Engineer: A tryptophan on a strand of our target, a DUF3788 family protein from Bacteroides fragilis, lies against the CDR2 loop of a nanobody design. Numbering runs sequentially along each chain.

The target is MEQQVLTNPQLPPTPALLQEVLGDNFVNFNAVMTMLGNYDIISEWNYYKDGKSWLCKALYKKKTILWLSVWNNCFKLSFFFTEKTKVGIESLEISPAIKERFNQQKAAGKLLPLIIDVRDCTLLSDIEQIVEYKMRCK

The starting nanobody is DVQLVESGGGLVQPGGSLRLSCAASESIEGINSLAWYRQGPGEQRELVAVIVISVEKDYADSVKGRFTISRDNAKNMVYLLMSNLRPEDTAVYYCNRKGLGPWGQGTQVTVSS

Co-folded model of the target and the binder:
């Protein structure tokens, strides 16, 4: 059963807590966070009442690039696109599985989420290309 | 597989408020997109509000500023807070995962003076 693990509003995520809950996957989390820092993307952790969990918002000059959530078996990166901006995803040289999952979603309003589950493998090149694309989107 | 049961509808005067509830039979924590739809008399079912990954919300233009979607993963609930209700909001309201069915019975909202 997949469950979020940062659900206590009194326990904000610290590096020590993140290392504990992510286990071996902490190295992948750090690789993503380092990459974001190289793009001057700032990370903010806040507790959100609708999900009753801590989420990380990644920002470039006040533009939201992605959301990060921590689960018992992975962490997830969520990017939001629109019908206008989804077309650029097809031209990226990223995993077909990511494109397939993204394209299977029906539009619900104007929001089209692209979600990557990071469990135990390197997806850094794919993630970086999507980050770069999102930074270019208006 | 996940059953979604709507409640909280009723008769209300124009300008009034109602809070609709949607109870899930299983955990909604892993469900990325949850939405409210409505179907008025003789009309097609239309999207009213959606919440995606528990942070991003979008609304039909006709309800922006008046309706608020929310969710409570601990209680397996989705809510629609409706304020400043109008006669054209009269409809059966449904909760669903991106409109993928199966649809529940819905809950009737009737706005009349």
């Amino acid at each position: 059963m997949e469950q979020q693990v940062l659900t206590n509003p009194q326990l904000p995520p610290t590096p020590a807590l993140l290392q504990e809950v992510l286990g071996d996957n902490f190295v992948n989390f750090n690789a993503v966070m380092t990459m974001l820092g190289n793009y001057d993307i700032i990370s903010e952790w806040n507790y959100y009442k609708d999900g009753k969990s801590w989420l990380c918002k990644a920002l470039y000059k006040k533009k939201t690039i992605l959301w990060l959530s921590v689960w018992n078996n992975c962490f997830k990166l969520s990017f939001f696109f629109t019908e206008k901006t989804k077309v650029g995803i097809e031209s990226l040289e990223i995993s077909p599985a990511i494109k397939e999952r993204f394209n299977q979603q029906k539009a619900a309003g104007k929001l089209l989420p692209l979600i990557i589950d990071v469990r135990d493998c390197t997806l850094l090149s794919d993630i970086e290309q999507i980050v770069e694309y999102k930074m270019r989107c208006k | 597989d996940v059953q979604l049961v709507e409640s909280g509808g009723g008769l209300v005067q124009p300008g009034g408020s109602l809070r609709l509830s949607c109870a899930a039979s299983e955990s909604i924590e892993g469900i990325n997109s949850l939405a409210w739809y409505r179907q008025g008399p003789g009309e097609q079912r239309e999207l009213v509000a959606v919440i995606v990954i528990s942070v991003e919300k979008d609304y039909a233009d006709s309800v922006k500023g008046r309706f608020t979607i929310s969710r409570d993963n601990a209680k397996n609930m989705v809510y629609l807070l409706m304020s400043n209700l109008r006669p054209e909001d009269t409809a059966v309201y449904y909760c669903n995962r991106k409109g993928l069915g199966p649809w529940g019975q819905g809950t009737q909202v009737t706005v009349s003076s």

Analyst: That is the target's Trp67, which with Tyr48, Leu55 and Phe80 offers a hydrophobic surface, flanked by charged loops. All structures and outcomes here are model predictions, not measurements.

Engineer: What effect does E29Y, in CDR1, have on binding?

Analyst: A positive one, by prediction. Glu29 touches the target's Gln3, Gln4 and Trp71, hydrogen-bonding to the Gln4 backbone. Tyr29 lies against Gln4, Thr7 and Lys52 and bonds to the Lys52 backbone instead. The ring probably helps bridge the target's N-terminal segment and Lys52. This variant becomes the current lead.

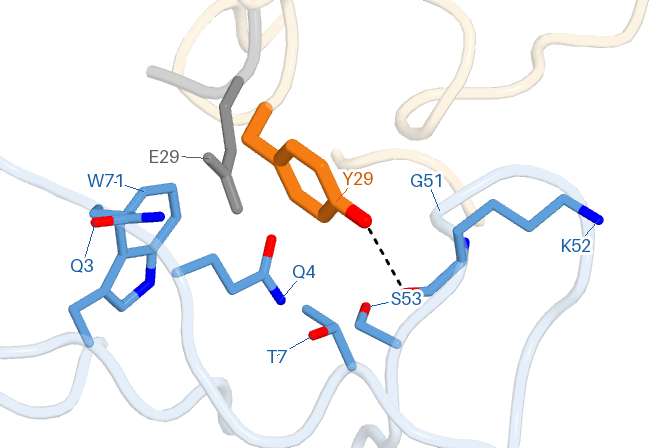
E29Y near Gln4, Thr7 and Lys52, with the old side chain gray, the new one orange and target residues blue. Here and below, any dashes link polar atoms that lie close in one sampled model; the text counts only contacts that most of the models share.

Engineer: Does Y29S+V55M gain or lose affinity against that lead?

Analyst: It is predicted to lose a great deal, with no reliable binding arrangement. Serine removes the bridging ring, while methionine lengthens CDR2's Val55, which nestles against the target's Tyr48, Trp67 and Phe80. Either could be responsible.

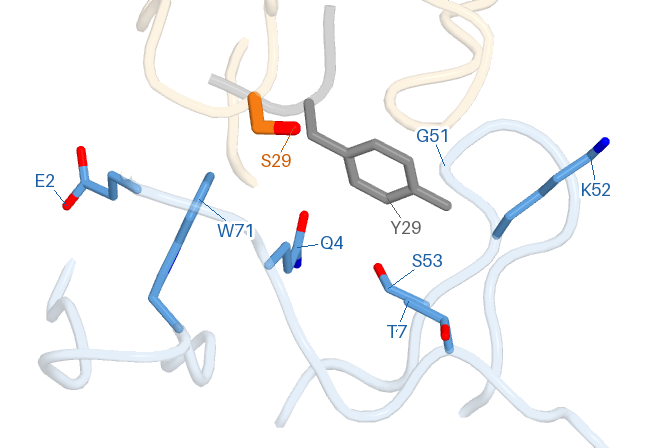
Y29S near the target's Gln4, Thr7 and Lys52.

Engineer: Characterise the outcome of G30L+N32A+I51D.

Analyst: Severely impaired binding is predicted, and the nanobody's position becomes uncertain. In CDR1, Gly30 grazes the target's Trp71 and Asn32 touches Ile115. CDR2's Ile51 rests against the target's Asp50, so an aspartate there might be repelled, but the three effects cannot be separated.

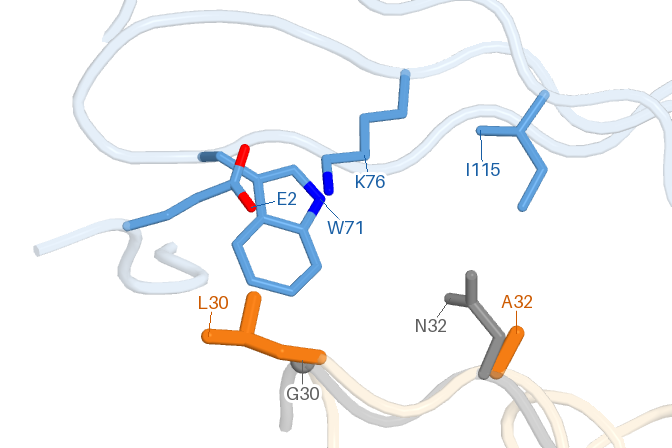
G30L and N32A laid onto the earlier pose, near the target's Trp71, Lys76 and Ile115.

Engineer: Imagine the lead with only Y29L+I53Y changed. How would affinity compare?

Analyst: Far lower, by prediction, with no dependable placement. Leucine cannot make tyrosine's side-chain hydrogen bond. CDR2's Ile53 sits against the target's Ser78, Phe80, Pro113 and Ile115, where a ring may be too bulky.

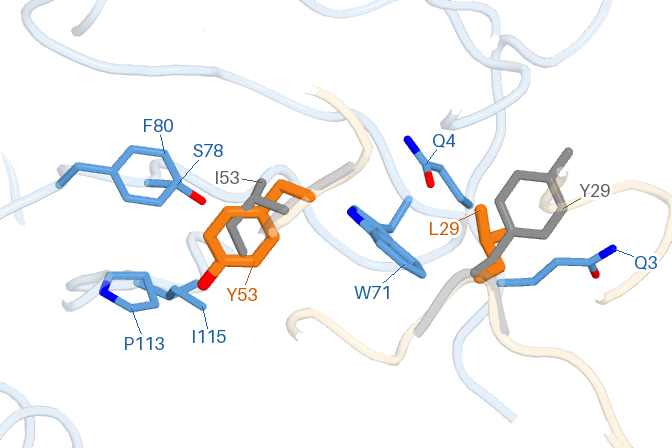
Y29L and I53Y laid onto the earlier pose, with the target's Gln4, Phe80, Pro113 and Ile115.

Engineer: Is I51Y bad news for binding?

Analyst: Yes, very bad in the prediction, which finds no convincing complex. Ile51 contacts only the target's Asp50, which hardly explains so large a loss. This position usually helps form a nanobody's core, so tyrosine may distort CDR2.

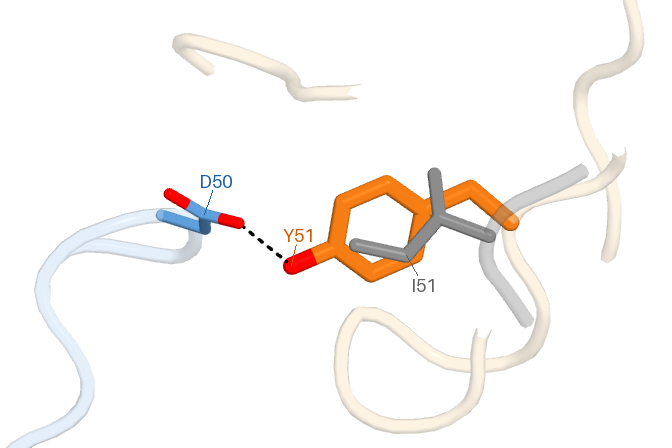
I51Y beside the target's Asp50.

Engineer: Should I51F+E56D+L100P bind worse than the current lead?

Analyst: Yes, much worse is expected, and its docking is unresolved. Position 51 again receives a ring. Aspartate shortens CDR2's Glu56, which touches the target's Phe80, and proline constrains CDR3 where Leu100 meets the target's Lys106. The tyrosine result makes Phe51 suspect without clearing the others.

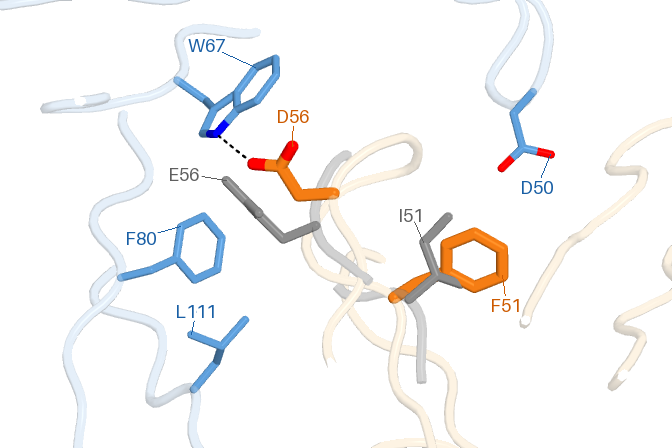
I51F and E56D with the target's Asp50, Trp67, Phe80 and Leu111.

Engineer: What does S54G+L100E do to binding?

Analyst: The predicted effect is positive. Gly54 in CDR2 only brushes the target's Asp50 and Gly51, as serine does, and Glu100 keeps leucine's contact with Lys106. The contacts therefore reveal little. Glycine may ease the turn, or glutamate may suit the lysine's charge. Both enter the current lead.

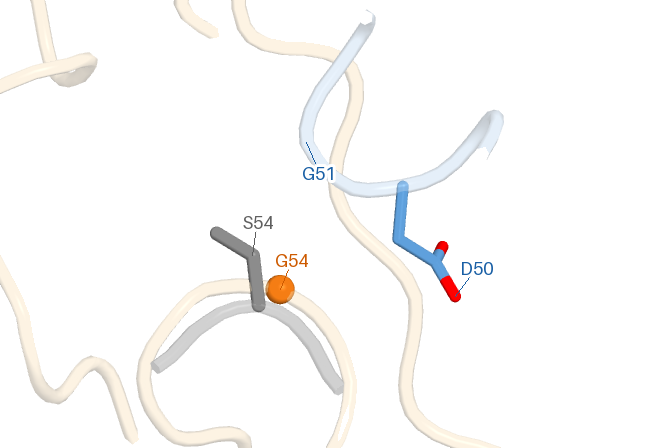
S54G beside the target's Asp50 and Gly51.

Engineer: Does K98N, in CDR3, gain or lose affinity?

Analyst: It gains predicted affinity. Lys98 runs along the target's Lys106, Ala107 and Ala108, hydrogen-bonding to the Lys106 backbone. Asn98 bonds to the Ala107 backbone and touches Ala108. Despite the smaller footprint, a neutral amide plausibly suits this lysine-bearing loop better than another positive charge. The lead now includes it.

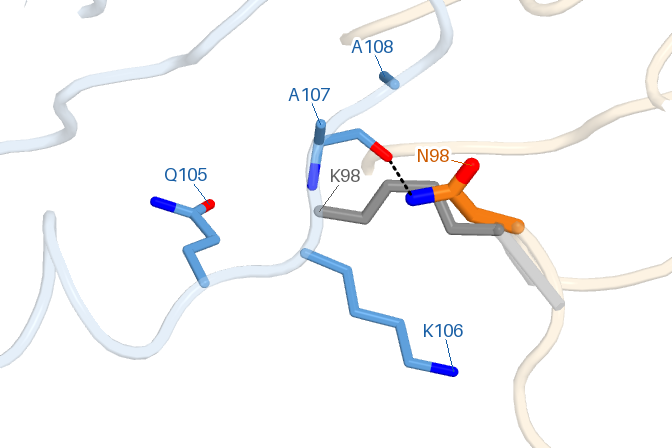
K98N beside the target's Lys106, Ala107 and Ala108.

Engineer: How would you characterise V55L?

Analyst: Predicted binding is greatly impaired. The binder's Val55 meets the target's Tyr48, Leu55 and Trp67, and leucine keeps all but Trp67. The binder's Ile53 also loses Trp67, Asn73 loses Lys52, and Asn98 loses Ala108. One extra carbon and different branching seem to shift the whole interface, suggesting a tight fit around valine.

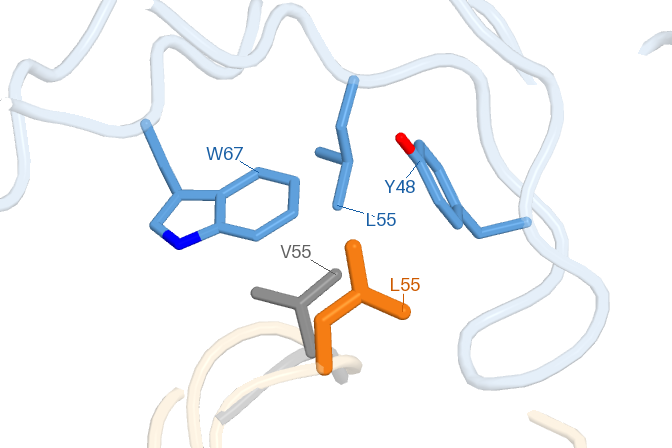
V55L among the target's Tyr48, Leu55 and Trp67.

Engineer: Suppose the only differences are D58N+N98D+E100S. How does affinity compare?

Analyst: It is computed to be far lower, without a trustworthy pose. CDR2's Asp58 hydrogen-bonds to the target's Lys110 backbone and touches Lys110 and Leu111. This variant removes negative charges near Lys110 and Lys106 and adds one by Ala107. All three substitutions face the same target loop, so blame is unclear.

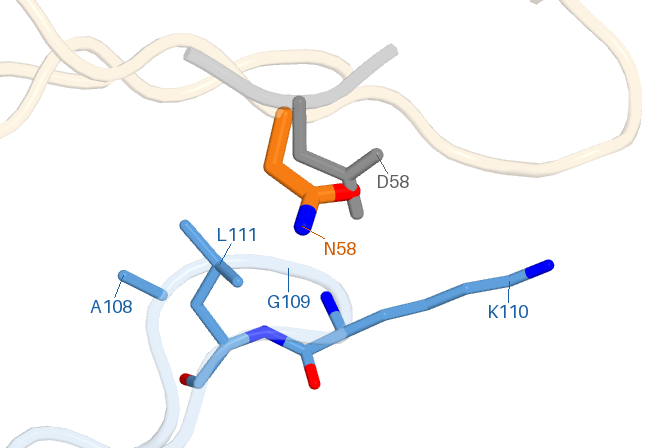
D58N beside the target's Gly109, Lys110 and Leu111.

Engineer: Is the reversion Y29E bad news?

Analyst: Yes, predicted binding weakens. Glu29 returns to the target's Trp71 and the Gln4 backbone, giving up Thr7 and Lys52. The framework's Asn73 and Ala74 also lose Lys52, and a new contact between the binder's Val52 and the target's Pro113 does not compensate. Tyrosine may help hold Lys52 against the framework.

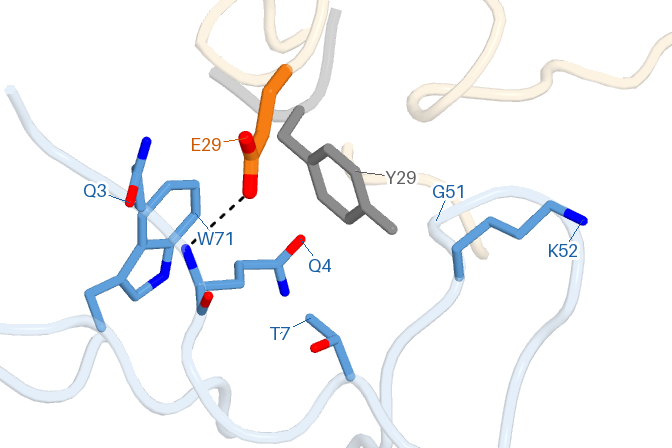
Y29E near the target's Gln4, Thr7, Lys52 and Trp71.

Engineer: Should Y29S alone bind worse than the lead?

Analyst: Yes, worse is expected. Ser29 merely skims the target's Gln4 and Trp71, apparently too short to reach Thr7 or Lys52. The loss is smaller than with Y29S+V55M, hinting that methionine adds harm, although the leads differ.

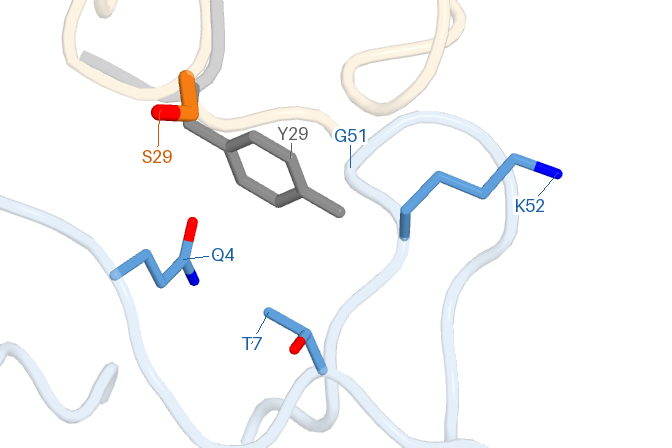
Y29S with the target's Gln4, Thr7, Gly51 and Lys52.

Engineer: What is the effect of Y29W+N32G+S33Y, all in CDR1?

Analyst: Strongly negative in the prediction, leaving the binding mode undefined. Tryptophan lacks tyrosine's hydroxyl. Asn32 and Ser33 make only glancing contact with the target's Ile115 and Ala108, respectively. Two larger rings and a flexible glycine could reshape the loop, but none is tested alone.

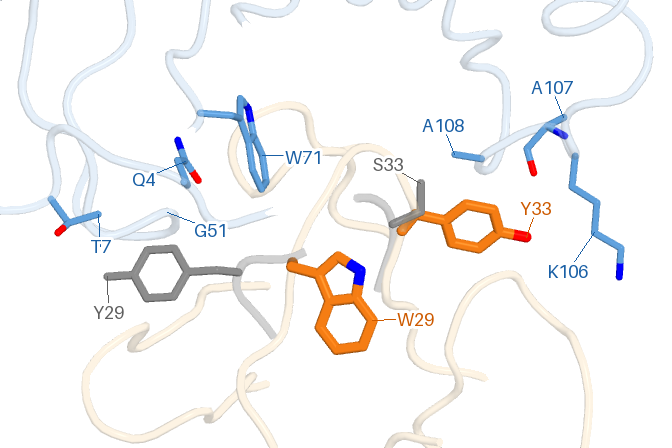
Y29W and S33Y laid onto the earlier pose, with the target's Gln4, Thr7, Trp71 and Ala108.

Engineer: Does I53P+G54N+Y59H, all in CDR2, gain or lose affinity?

Analyst: It loses heavily, by prediction, and cannot be placed with confidence. In this lead, Ile53 lies against the target's Trp67 and Phe80, while Gly54 and Tyr59 are marginal, near Asp50 and Lys110, respectively. Adding proline and removing glycine both restrict the backbone, which might misshape the turn.

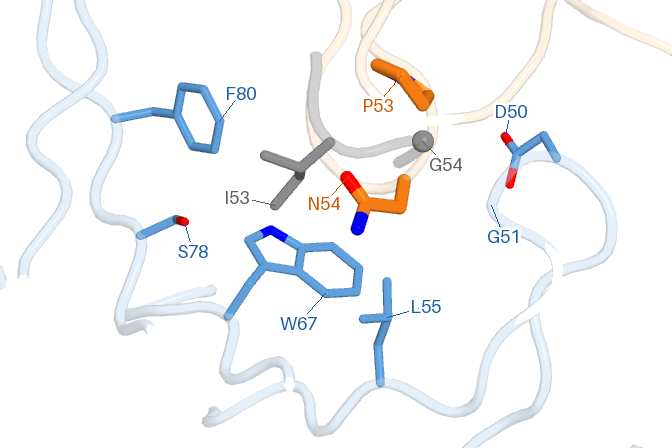
I53P and G54N near the target's Asp50, Gly51, Trp67 and Phe80.

Engineer: Characterise binding with E56D+E100L.

Analyst: It is predicted to be badly impaired, with no settled orientation. Glu56 hydrogen-bonds to the target's Trp67 and lies against both it and Phe80, and aspartate may fall short. Earlier leads tolerate Leu100 beside Lys106, so I suspect Asp56 more, though it never appears alone.

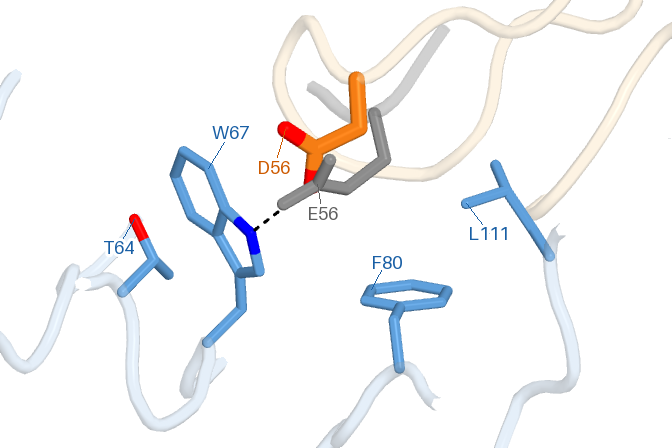
E56D near the target's Trp67, Phe80 and Leu111.

Engineer: Imagine the lead with N32I+S33M+I53L. Where would its affinity stand?

Analyst: Higher, by prediction. Where Asn32 and Ser33 scarcely reach the target, Ile32 meets Trp71, Lys76 and Ile115, and Met33 meets Gln105 and Pro113. Leu53 trades Trp67 and Phe80 for the target's Leu55. The binder's Tyr29 gains a backbone-to-backbone hydrogen bond with Gln4, while Asn73 loses contact with Lys52 and Asn98 with Ala108. Broader hydrophobic coverage by CDR1 is a plausible cause, though credit stays with the trio. All three are kept.

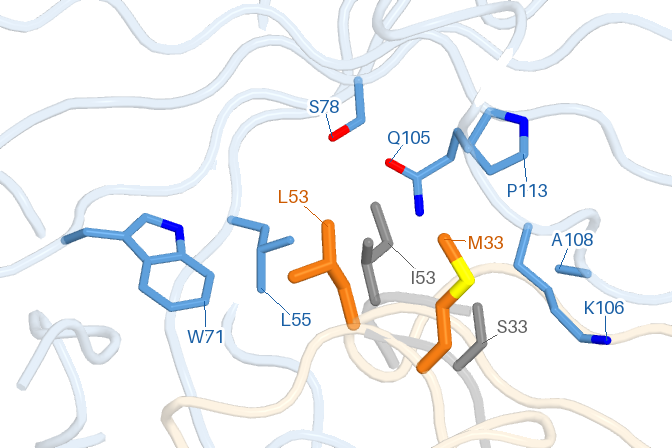
S33M and I53L with the target's Leu55, Trp71, Gln105 and Pro113.

Engineer: Which design is best overall?

Analyst: That last variant, carrying E29Y+N32I+S33M+I53L+S54G+K98N+L100E. It is predicted to bind far better than the start, with a confidently modelled interface.

Its sequence is DVQLVESGGGLVQPGGSLRLSCAASESIYGIIMLAWYRQGPGEQRELVAVIVLGVEKDYADSVKGRFTISRDNAKNMVYLLMSNLRPEDTAVYYCNRNGEGPWGQGTQVTVSS

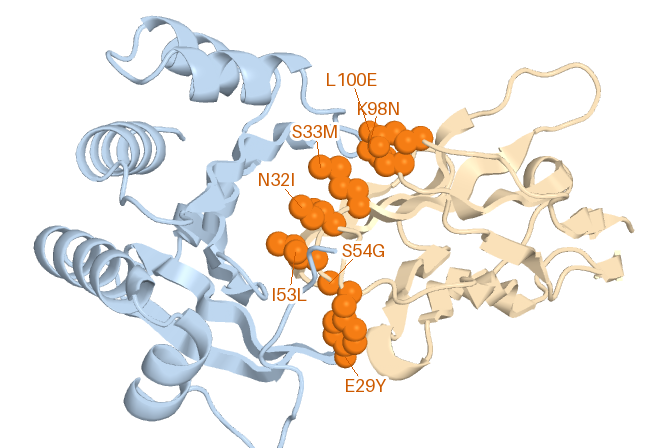
The final complex, with the target pale blue, the binder pale orange and side chains that differ from the start as orange spheres.

Engineer: What does this target want from a binder?

Analyst: The predictions favor a compact hydrophobic CDR2, with the binder's Val55 against the target's Tyr48, Leu55 and Trp67, Glu56 long enough to hydrogen-bond to Trp67, and Ile51 left intact. In CDR1 they favor Tyr29 spanning Gln4 to Lys52, and, as a group with Leu53, nonpolar side chains at 32 and 33. Along the target's Lys106 loop they prefer neutral Asn98 to lysine, and they favor Glu100 together with Gly54.

Around the edge, the modelled complex pairs opposite charges, with the binder's Lys57 at Asp50, Asp61 at Lys110 and Asp72 at Lys52, while Asp58 bonds to the Lys110 backbone.

The predictions argue most clearly against leucine at 55, tyrosine at 51, and serine or glutamate at 29. Shortening Glu56, or putting a ring or proline at 53, also looks risky, but that evidence comes only from combined substitutions.